Student: What is the target, and where does the binder sit?

Tutor: It is a TH1 domain-containing protein from Salmoninae. The site combines a largely hydrophobic helical surface with neighboring strands and polar loops.

Student: The target sequence is MKVLQIIRHERIKYSVPVVKYDRNGFKPRPRQLILTQTAAYVVDEAKIKQRVQYTTLKGVSVSTLSDGIIIFHIASEDVKQKGDLVIQCDHLFEVLTKLSVVANKQSAINVVQGSILFQIQAGKEGIVDFSSGQESMVYKDKNGHLMVVSTRTRAR

The starting 71-residue minibinder is MENFTEEQKVQALKFLLRLFRKLDASEKQKEFFYRYAYRVLYEKEPPEYSIEEIDELIRYIEEYLEEEEKR

The predicted pose of the binder on its target:
């Protein structure tokens, strides 16, 4: 209740269910992504798990395979926000279209082929590897990379 | 999209076109792109279409946008 009232004060522009992959081991967590005029919120039912002010957002990366993975690259000046945000959303085009407007960062939303580096925490990087395969899958490999397999092929 | 200005809607369309050119879009993503572009350009709902037409309809949108960029 209180959390929704706080978020509504910032004028909600978009809301969508997502899967968040934890930075330390990539455990999938069902969450709600809420975009307001000033920030993206990751919410677990009525509890705010993370607030990403658009002014701290360095950029966003997605793959060419339309797997729904979105990586938020966040400036780590805030000690409470120690790493990047990795989510997966079934409504990729809607999320990115809305985000491009509310964050006013169209040029900082990048489409990447192959692999994306991200910050698990200051001084510690993670890697997401993207590939095509017979079955959609997201899993952690033996080297600690987050493996994302899509049934989509290469971008045209 | 009712909460965005006309300028914001056009900016979002240009961004979405860039995305569409770089991703292997699903049929649902193609329909989202077409419907969104149509609404921004013509300010009304697109007429009914079959899914088999979607690639041709998108081609018309892309041609229109390319002509606008040349002006």
């Amino acid at each position: 209740m209180k959390v929704l009232q706080i978020i509504r004060h910032e004028r909600i522009k978009y809301s969508v269910p997502v899967v968040k992959y934890d930075r330390n081991g990539f455990k999938p967590r069902p969450r709600q992504l809420i975009l307001t005029q000033t920030a993206a919120y990751v919410v677990d039912e009525a509890k705010i798990k993370q607030r990403v002010q658009y002014t701290t957002l360095k950029g966003v990366s997605v793959s060419t395979l339309s797997d729904g993975i979105i990586i938020f690259h966040i400036a780590s000046e805030d000690v409470k926000q120690k790493g990047d945000l990795v989510i997966q959303c079934d409504h990729l085009f809607e999320v990115l279209t809305k985000l491009s407007v509310v964050a006013n960062k169209q040029s900082a939303i990048n489409v990447v082929q192959g692999s994306i580096l991200f910050q698990i925490q200051a001084g510690k990087e993670g890697i997401v590897d993207f590939s095509s395969g017979q079955e959609s899958m997201v899993y952690k490999d033996k080297n600690g990379h987050l493996m994302v397999v899509s049934t989509r092929t290469r971008a045209r | 999209m009712e909460n965005f200005t006309e300028e914001q809607k056009v900016q979002a369309l240009k961004f979405l076109l860039r995305l569409f050119r770089k991703l292997d879009a699903s049929e649902k993503q193609k329909e989202f792109f077409y419907r969104y572009a149509y609404r921004v350009l013509y300010e009304k709902e697109p007429p009914e279409y079959s899914i088999e037409e979607i690639d041709e309809l998108i081609r018309y949108i892309e041609e229109y946008l390319e002509e606008e960029e040349k002006r």

Tutor: All the structures and binding effects we discuss come from computation, not measurement.

Student: What happens with Q11D+L19V+L23V+Q29A in the binder? Q11 grazes target Q106, L19 contacts L96, L23 contacts T64, S66 and V111, and Q29 hydrogen-bonds to S66.

Tutor: This mutant is predicted to bind much more weakly. Both valines touch target F93 and V111, but the L96 and T64 contacts go, as does Q29's hydrogen bond. Shorter side chains may lack reach.

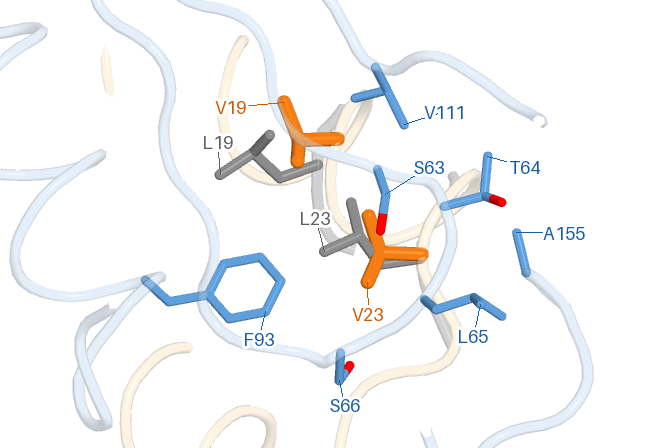
L23V and L19V near target T64, S66, F93 and V111, with old side chains gray, new ones orange and target residues blue. The close-ups each come from a single predicted structure, whose polar contacts are dashed; the text goes by what most predictions agree on, which may be fewer bonds.

Student: And F4A+F20M+S26F+Y36L? F4 rests on target K98, V101 and V102, F20 on F93 and Y36 on T97; S26 brushes R152.

Tutor: Predicted binding is far weaker. The pose shifts, A4 only skims target V101, and L36 moves to E94. Losing aromatic surface may contribute.

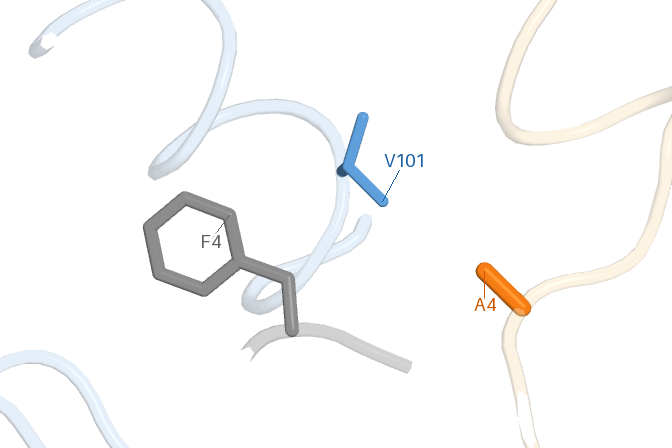
F4A beside target V101, with the old binder overlaid on the new pose.

Student: What about M1Q+F15I+L16D+R18M? M1 touches target K98, F15 spans L96, T97, S100, Q106 and I109, L16 meets F93, and R18 hydrogen-bonds to the Q106 and I109 backbones.

Tutor: It is predicted to bind about as tightly, so the incumbent stays. I15 keeps target T97 and I109, while binder A25 and F33 gain contact with F93, perhaps offsetting the losses.

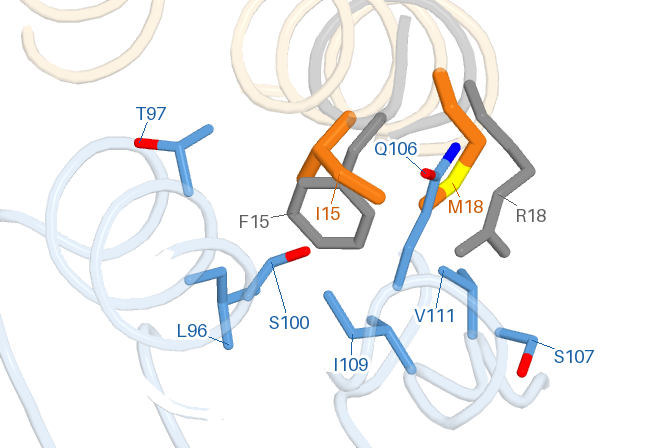
F15I and R18M near target T97, Q106 and I109.

Student: How does L19Q+A25H+S26K+K30G fare? L19 lies against target L96, A25's backbone bonds to R152, S26 grazes R152, and K30 has no lasting contact.

Tutor: It is predicted to bind much more weakly, with no reliable pose. Glutamine may suit the hydrophobic patch poorly, and glycine may loosen the binder's second helix.

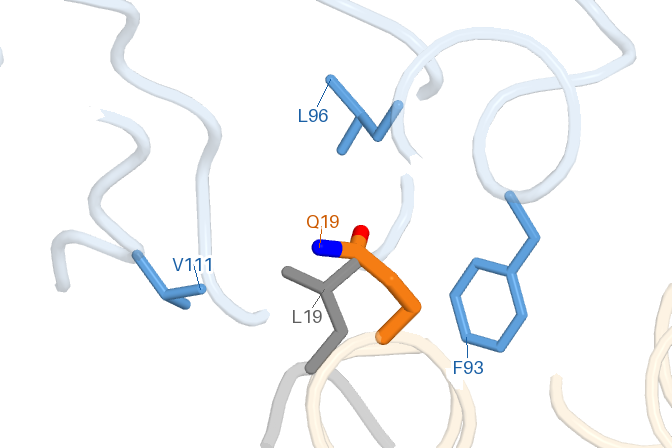
L19Q near target F93, L96 and V111, with the mutant overlaid on the earlier pose.

Student: And F4Y+F20L+Q29F+K30H? F4 covers target K98, V101 and V102, F20 touches F93, Q29 bonds to S66, and K30 is free.

Tutor: Far weaker binding is predicted, and the placement is uncertain. Phenylalanine cannot supply Q29's side-chain hydrogen bond, but no substitution can be singled out.

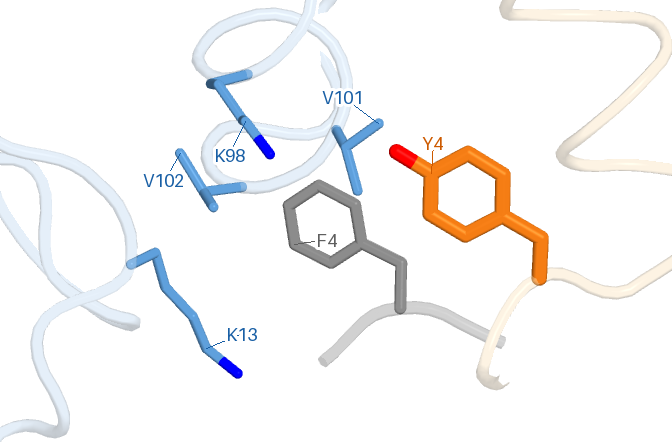
F4Y near target K98, V101 and V102, with the mutant overlaid on the earlier pose.

Student: What does L23F do? The leucine nestles among target T64, S66 and V111.

Tutor: The mutant is predicted to bind much more weakly. The ring adds target V62, L92 and F93, yet binder R18 and D24 lose hydrogen bonds to the I109 and T153 backbones. Its bulk probably disturbs the fit.

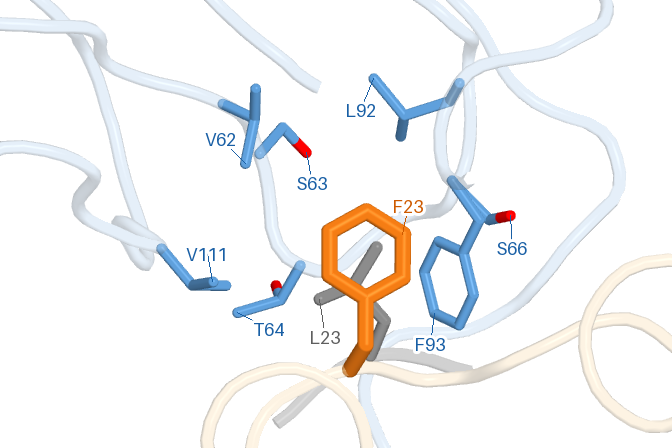
L23F among target V62, S66, L92, F93 and V111.

Student: What about N3A+F15Y+K22R+Q29L? N3 brushes target K13, F15 occupies the patch around L96, K22 touches V111, and Q29 bonds to S66.

Tutor: Predicted binding weakens sharply, and no dependable pose emerges. Adding a hydroxyl at a hydrophobic patch and removing Q29's amide are both plausible causes.

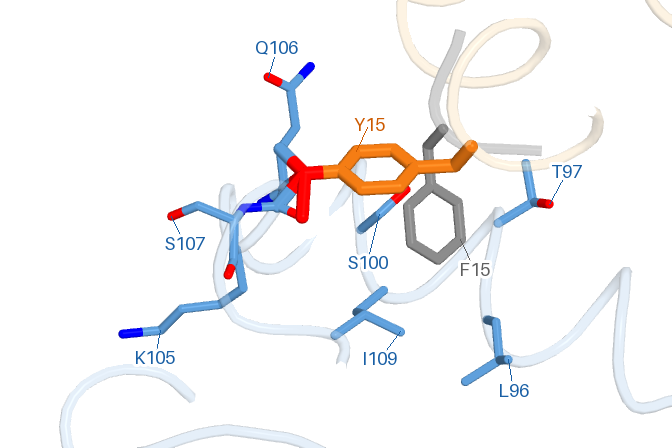
F15Y near target L96, S100 and I109.

Student: And E7K? E7, in the binder's first helix, makes no stable target contact.

Tutor: It is predicted to bind more tightly and becomes the incumbent. K7 makes none either; binder A25 gains target F93 while F4 loses V102. These contacts don't clearly explain the gain, which might reflect the charge reversal.

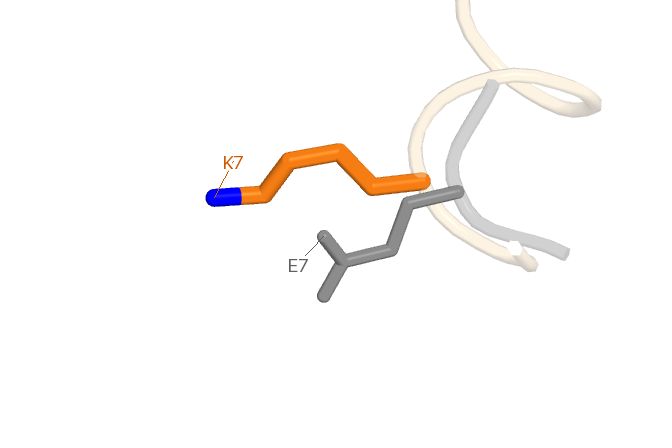
E7K, with no target residue close enough to show.

Student: What of K70R, in the binder's third helix and also clear of the target?

Tutor: Predicted binding is essentially unchanged, so K70 stays. Arginine keeps the charge and likewise finds no partner.

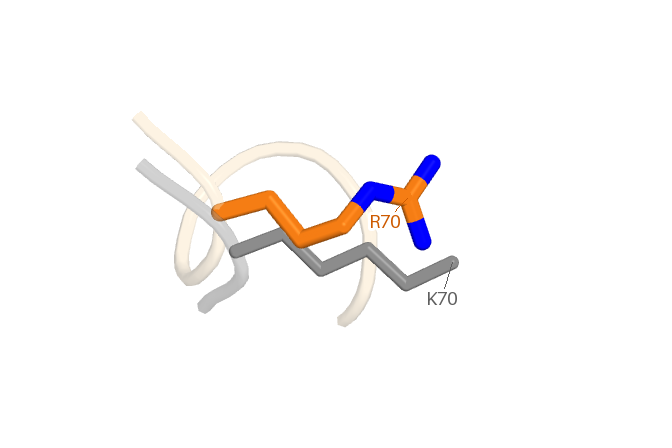
K70R, with no target residue near enough to draw.

Student: How about R18N+R21M+Q29V+F33H? R18 bonds to the target backbone and Q29 to S66, while R21 skims R156 and F33 skims F93.

Tutor: This one is predicted to bind far more weakly. The pose shifts, N18 loses contact, V29 meets target A155 and R156, and H33 rests on F93. The lost polar anchors may let the binder slide.

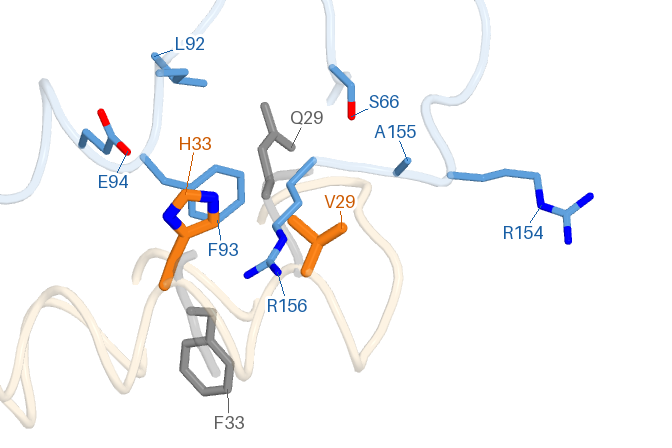
Q29V and F33H near target S66, F93, A155 and R156.

Student: And R21K alone, where the arginine only grazes target R156?

Tutor: The prediction is for similar binding, and the incumbent stands. Lysine loses that marginal contact, which evidently contributes little.

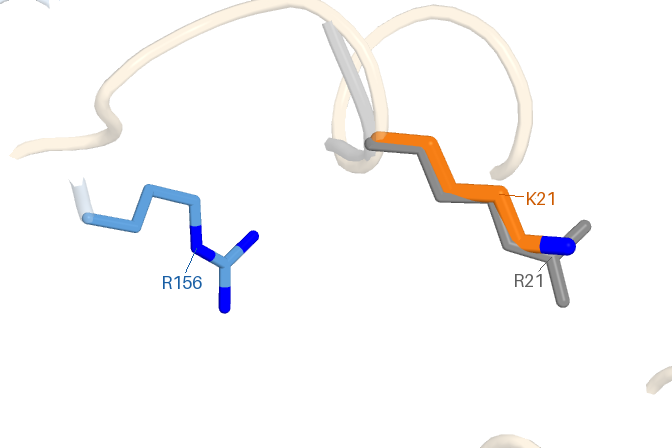
R21K beside target R156.

Student: What happens with S26N+K28R+I51E+R71K? S26 brushes target R152, K28 hydrogen-bonds to H91, and I51 and R71 have no steady partners.

Tutor: It is predicted to bind more tightly, and all four carry forward. R28 forms a salt bridge with target D90 and bonds to its backbone, while N26 lightly touches S66 and T153. The charge pairing is a plausible reason, though it isn't isolated.

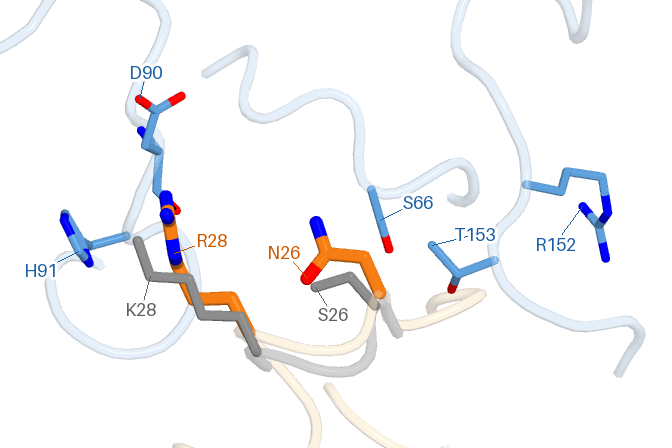
K28R and S26N near target S66, D90, H91 and T153.

Student: What about F15Y alone? F15 contacts target L96, T97, S100, Q106 and I109.

Tutor: The mutant is predicted to bind more weakly. Y15 bonds to the target S107 backbone but loses T97 and Q106, and binder R18's backbone-directed bonds disappear. Accommodating the hydroxyl probably displaces the ring.

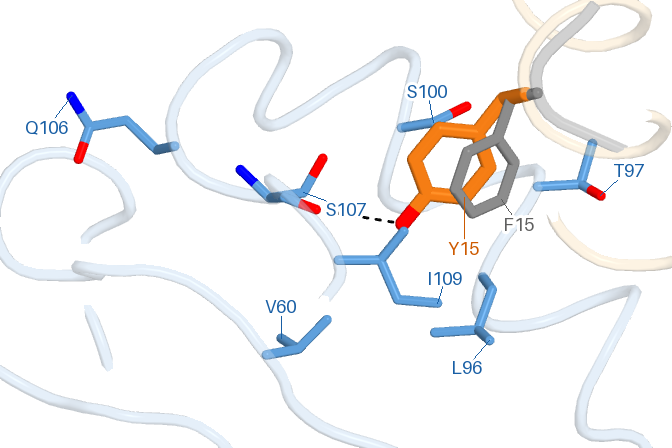
F15Y near target L96, T97, S107 and I109.

Student: And F32K? That ring lies against target F93 and E94.

Tutor: Tighter binding is predicted, making this the incumbent. K32 still touches target F93 and hydrogen-bonds to the D90 backbone. Binder N26 and Q29 gain bonds to the T151 and S66 backbones, although R18 loses its pair. Lysine seems suited to this boundary, offering a hydrocarbon stem and a charged tip.

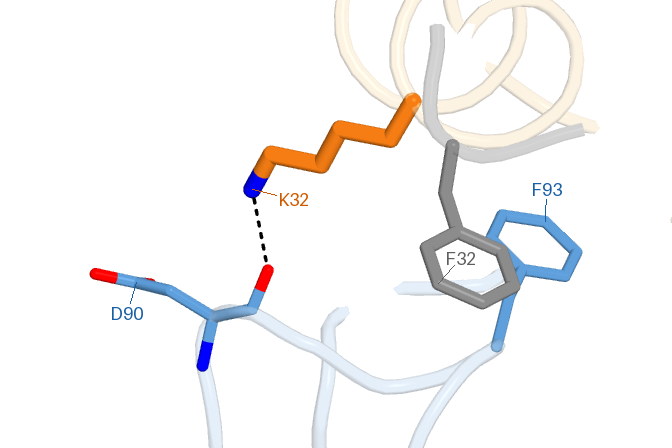
F32K beside target D90 and F93, with the old binder overlaid on the new pose.

Student: How does A12L+R18Q+F20S+K32M fare? A12 skims target T97 and V101, R18 skims Q106, F20 skims F93, and K32 bonds to D90.

Tutor: It is predicted to bind much more weakly. L12 gains target T97, but M32 only grazes D90 and H91, and binder N26 and Q29 lose their new bonds. That fits a role for lysine's amine, though the other substitutions may contribute.

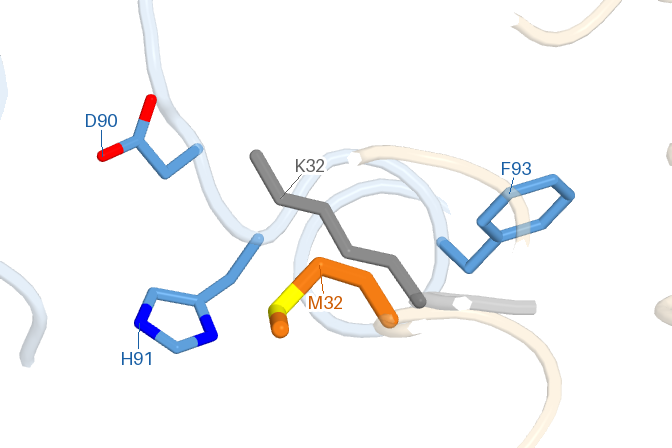
K32M near target D90, H91 and F93.

Student: And Q11M+F15Y+N26Q+F33Y? Q11 brushes target V101, F15 covers the L96 patch, N26 bonds to the T151 backbone, and F33 touches F93.

Tutor: Predicted binding is far weaker, with no trustworthy pose. F15Y is already unfavorable alone, and the longer Q26 might miss its backbone partner.

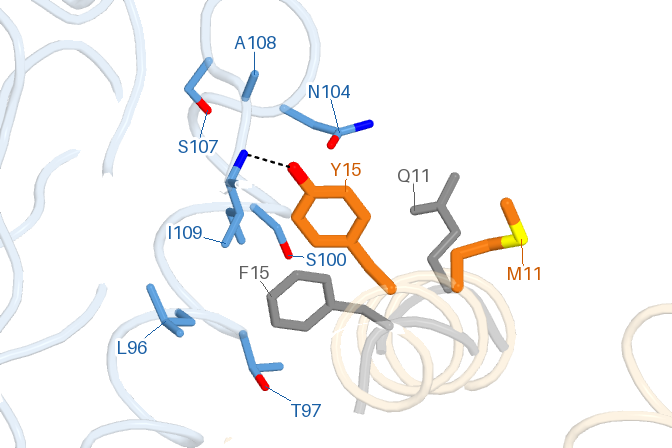
F15Y and Q11M near target L96, S100, N104 and I109.

Student: Which design is best overall?

Tutor: The one carrying E7K+S26N+K28R+F32K+I51E+R71K. It has a confidently modelled interface and is predicted to bind much more tightly than the start.

Its sequence is MENFTEKQKVQALKFLLRLFRKLDANERQKEKFYRYAYRVLYEKEPPEYSEEEIDELIRYIEEYLEEEEKK

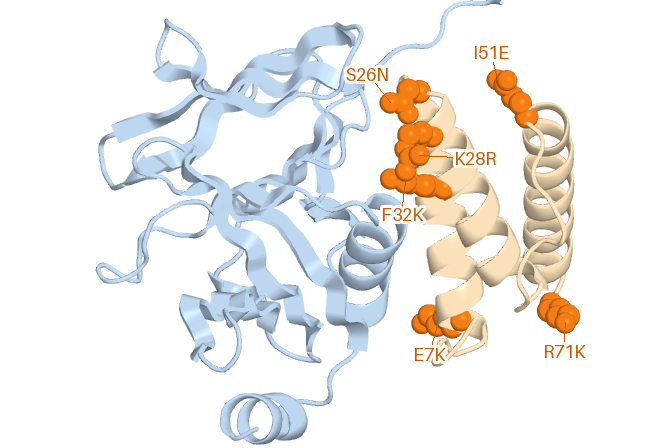
The final complex, with the target pale blue, the binder pale orange and changed side chains as orange spheres.

Student: So what does this target want from a binder?

Tutor: The predictions favor a hydrophobic center with polar edges. Binder F15 covers target L96, T97 and I109, and F4 covers K98 and V101. Binder L16, L19, L23, F33 and Y36 surround target F93.

At the edges, binder D24 pairs backbones with target T64, N26 and Q29 offer amides to the T151 and S66 backbones, and R39 forms a salt bridge with E94. Lysine is favored at binder position 32, facing target D90, and indirectly at 7. R28 arrives in a favorable group, but its salt bridge is absent from the final interface.

The predictions argue against phenylalanine at binder position 23 and tyrosine at 15. Every mutant replacing L19 or Q29 also fares poorly, though always alongside other substitutions. Overall, they favor side chains that fit the existing pose over bulk that merely adds contacts.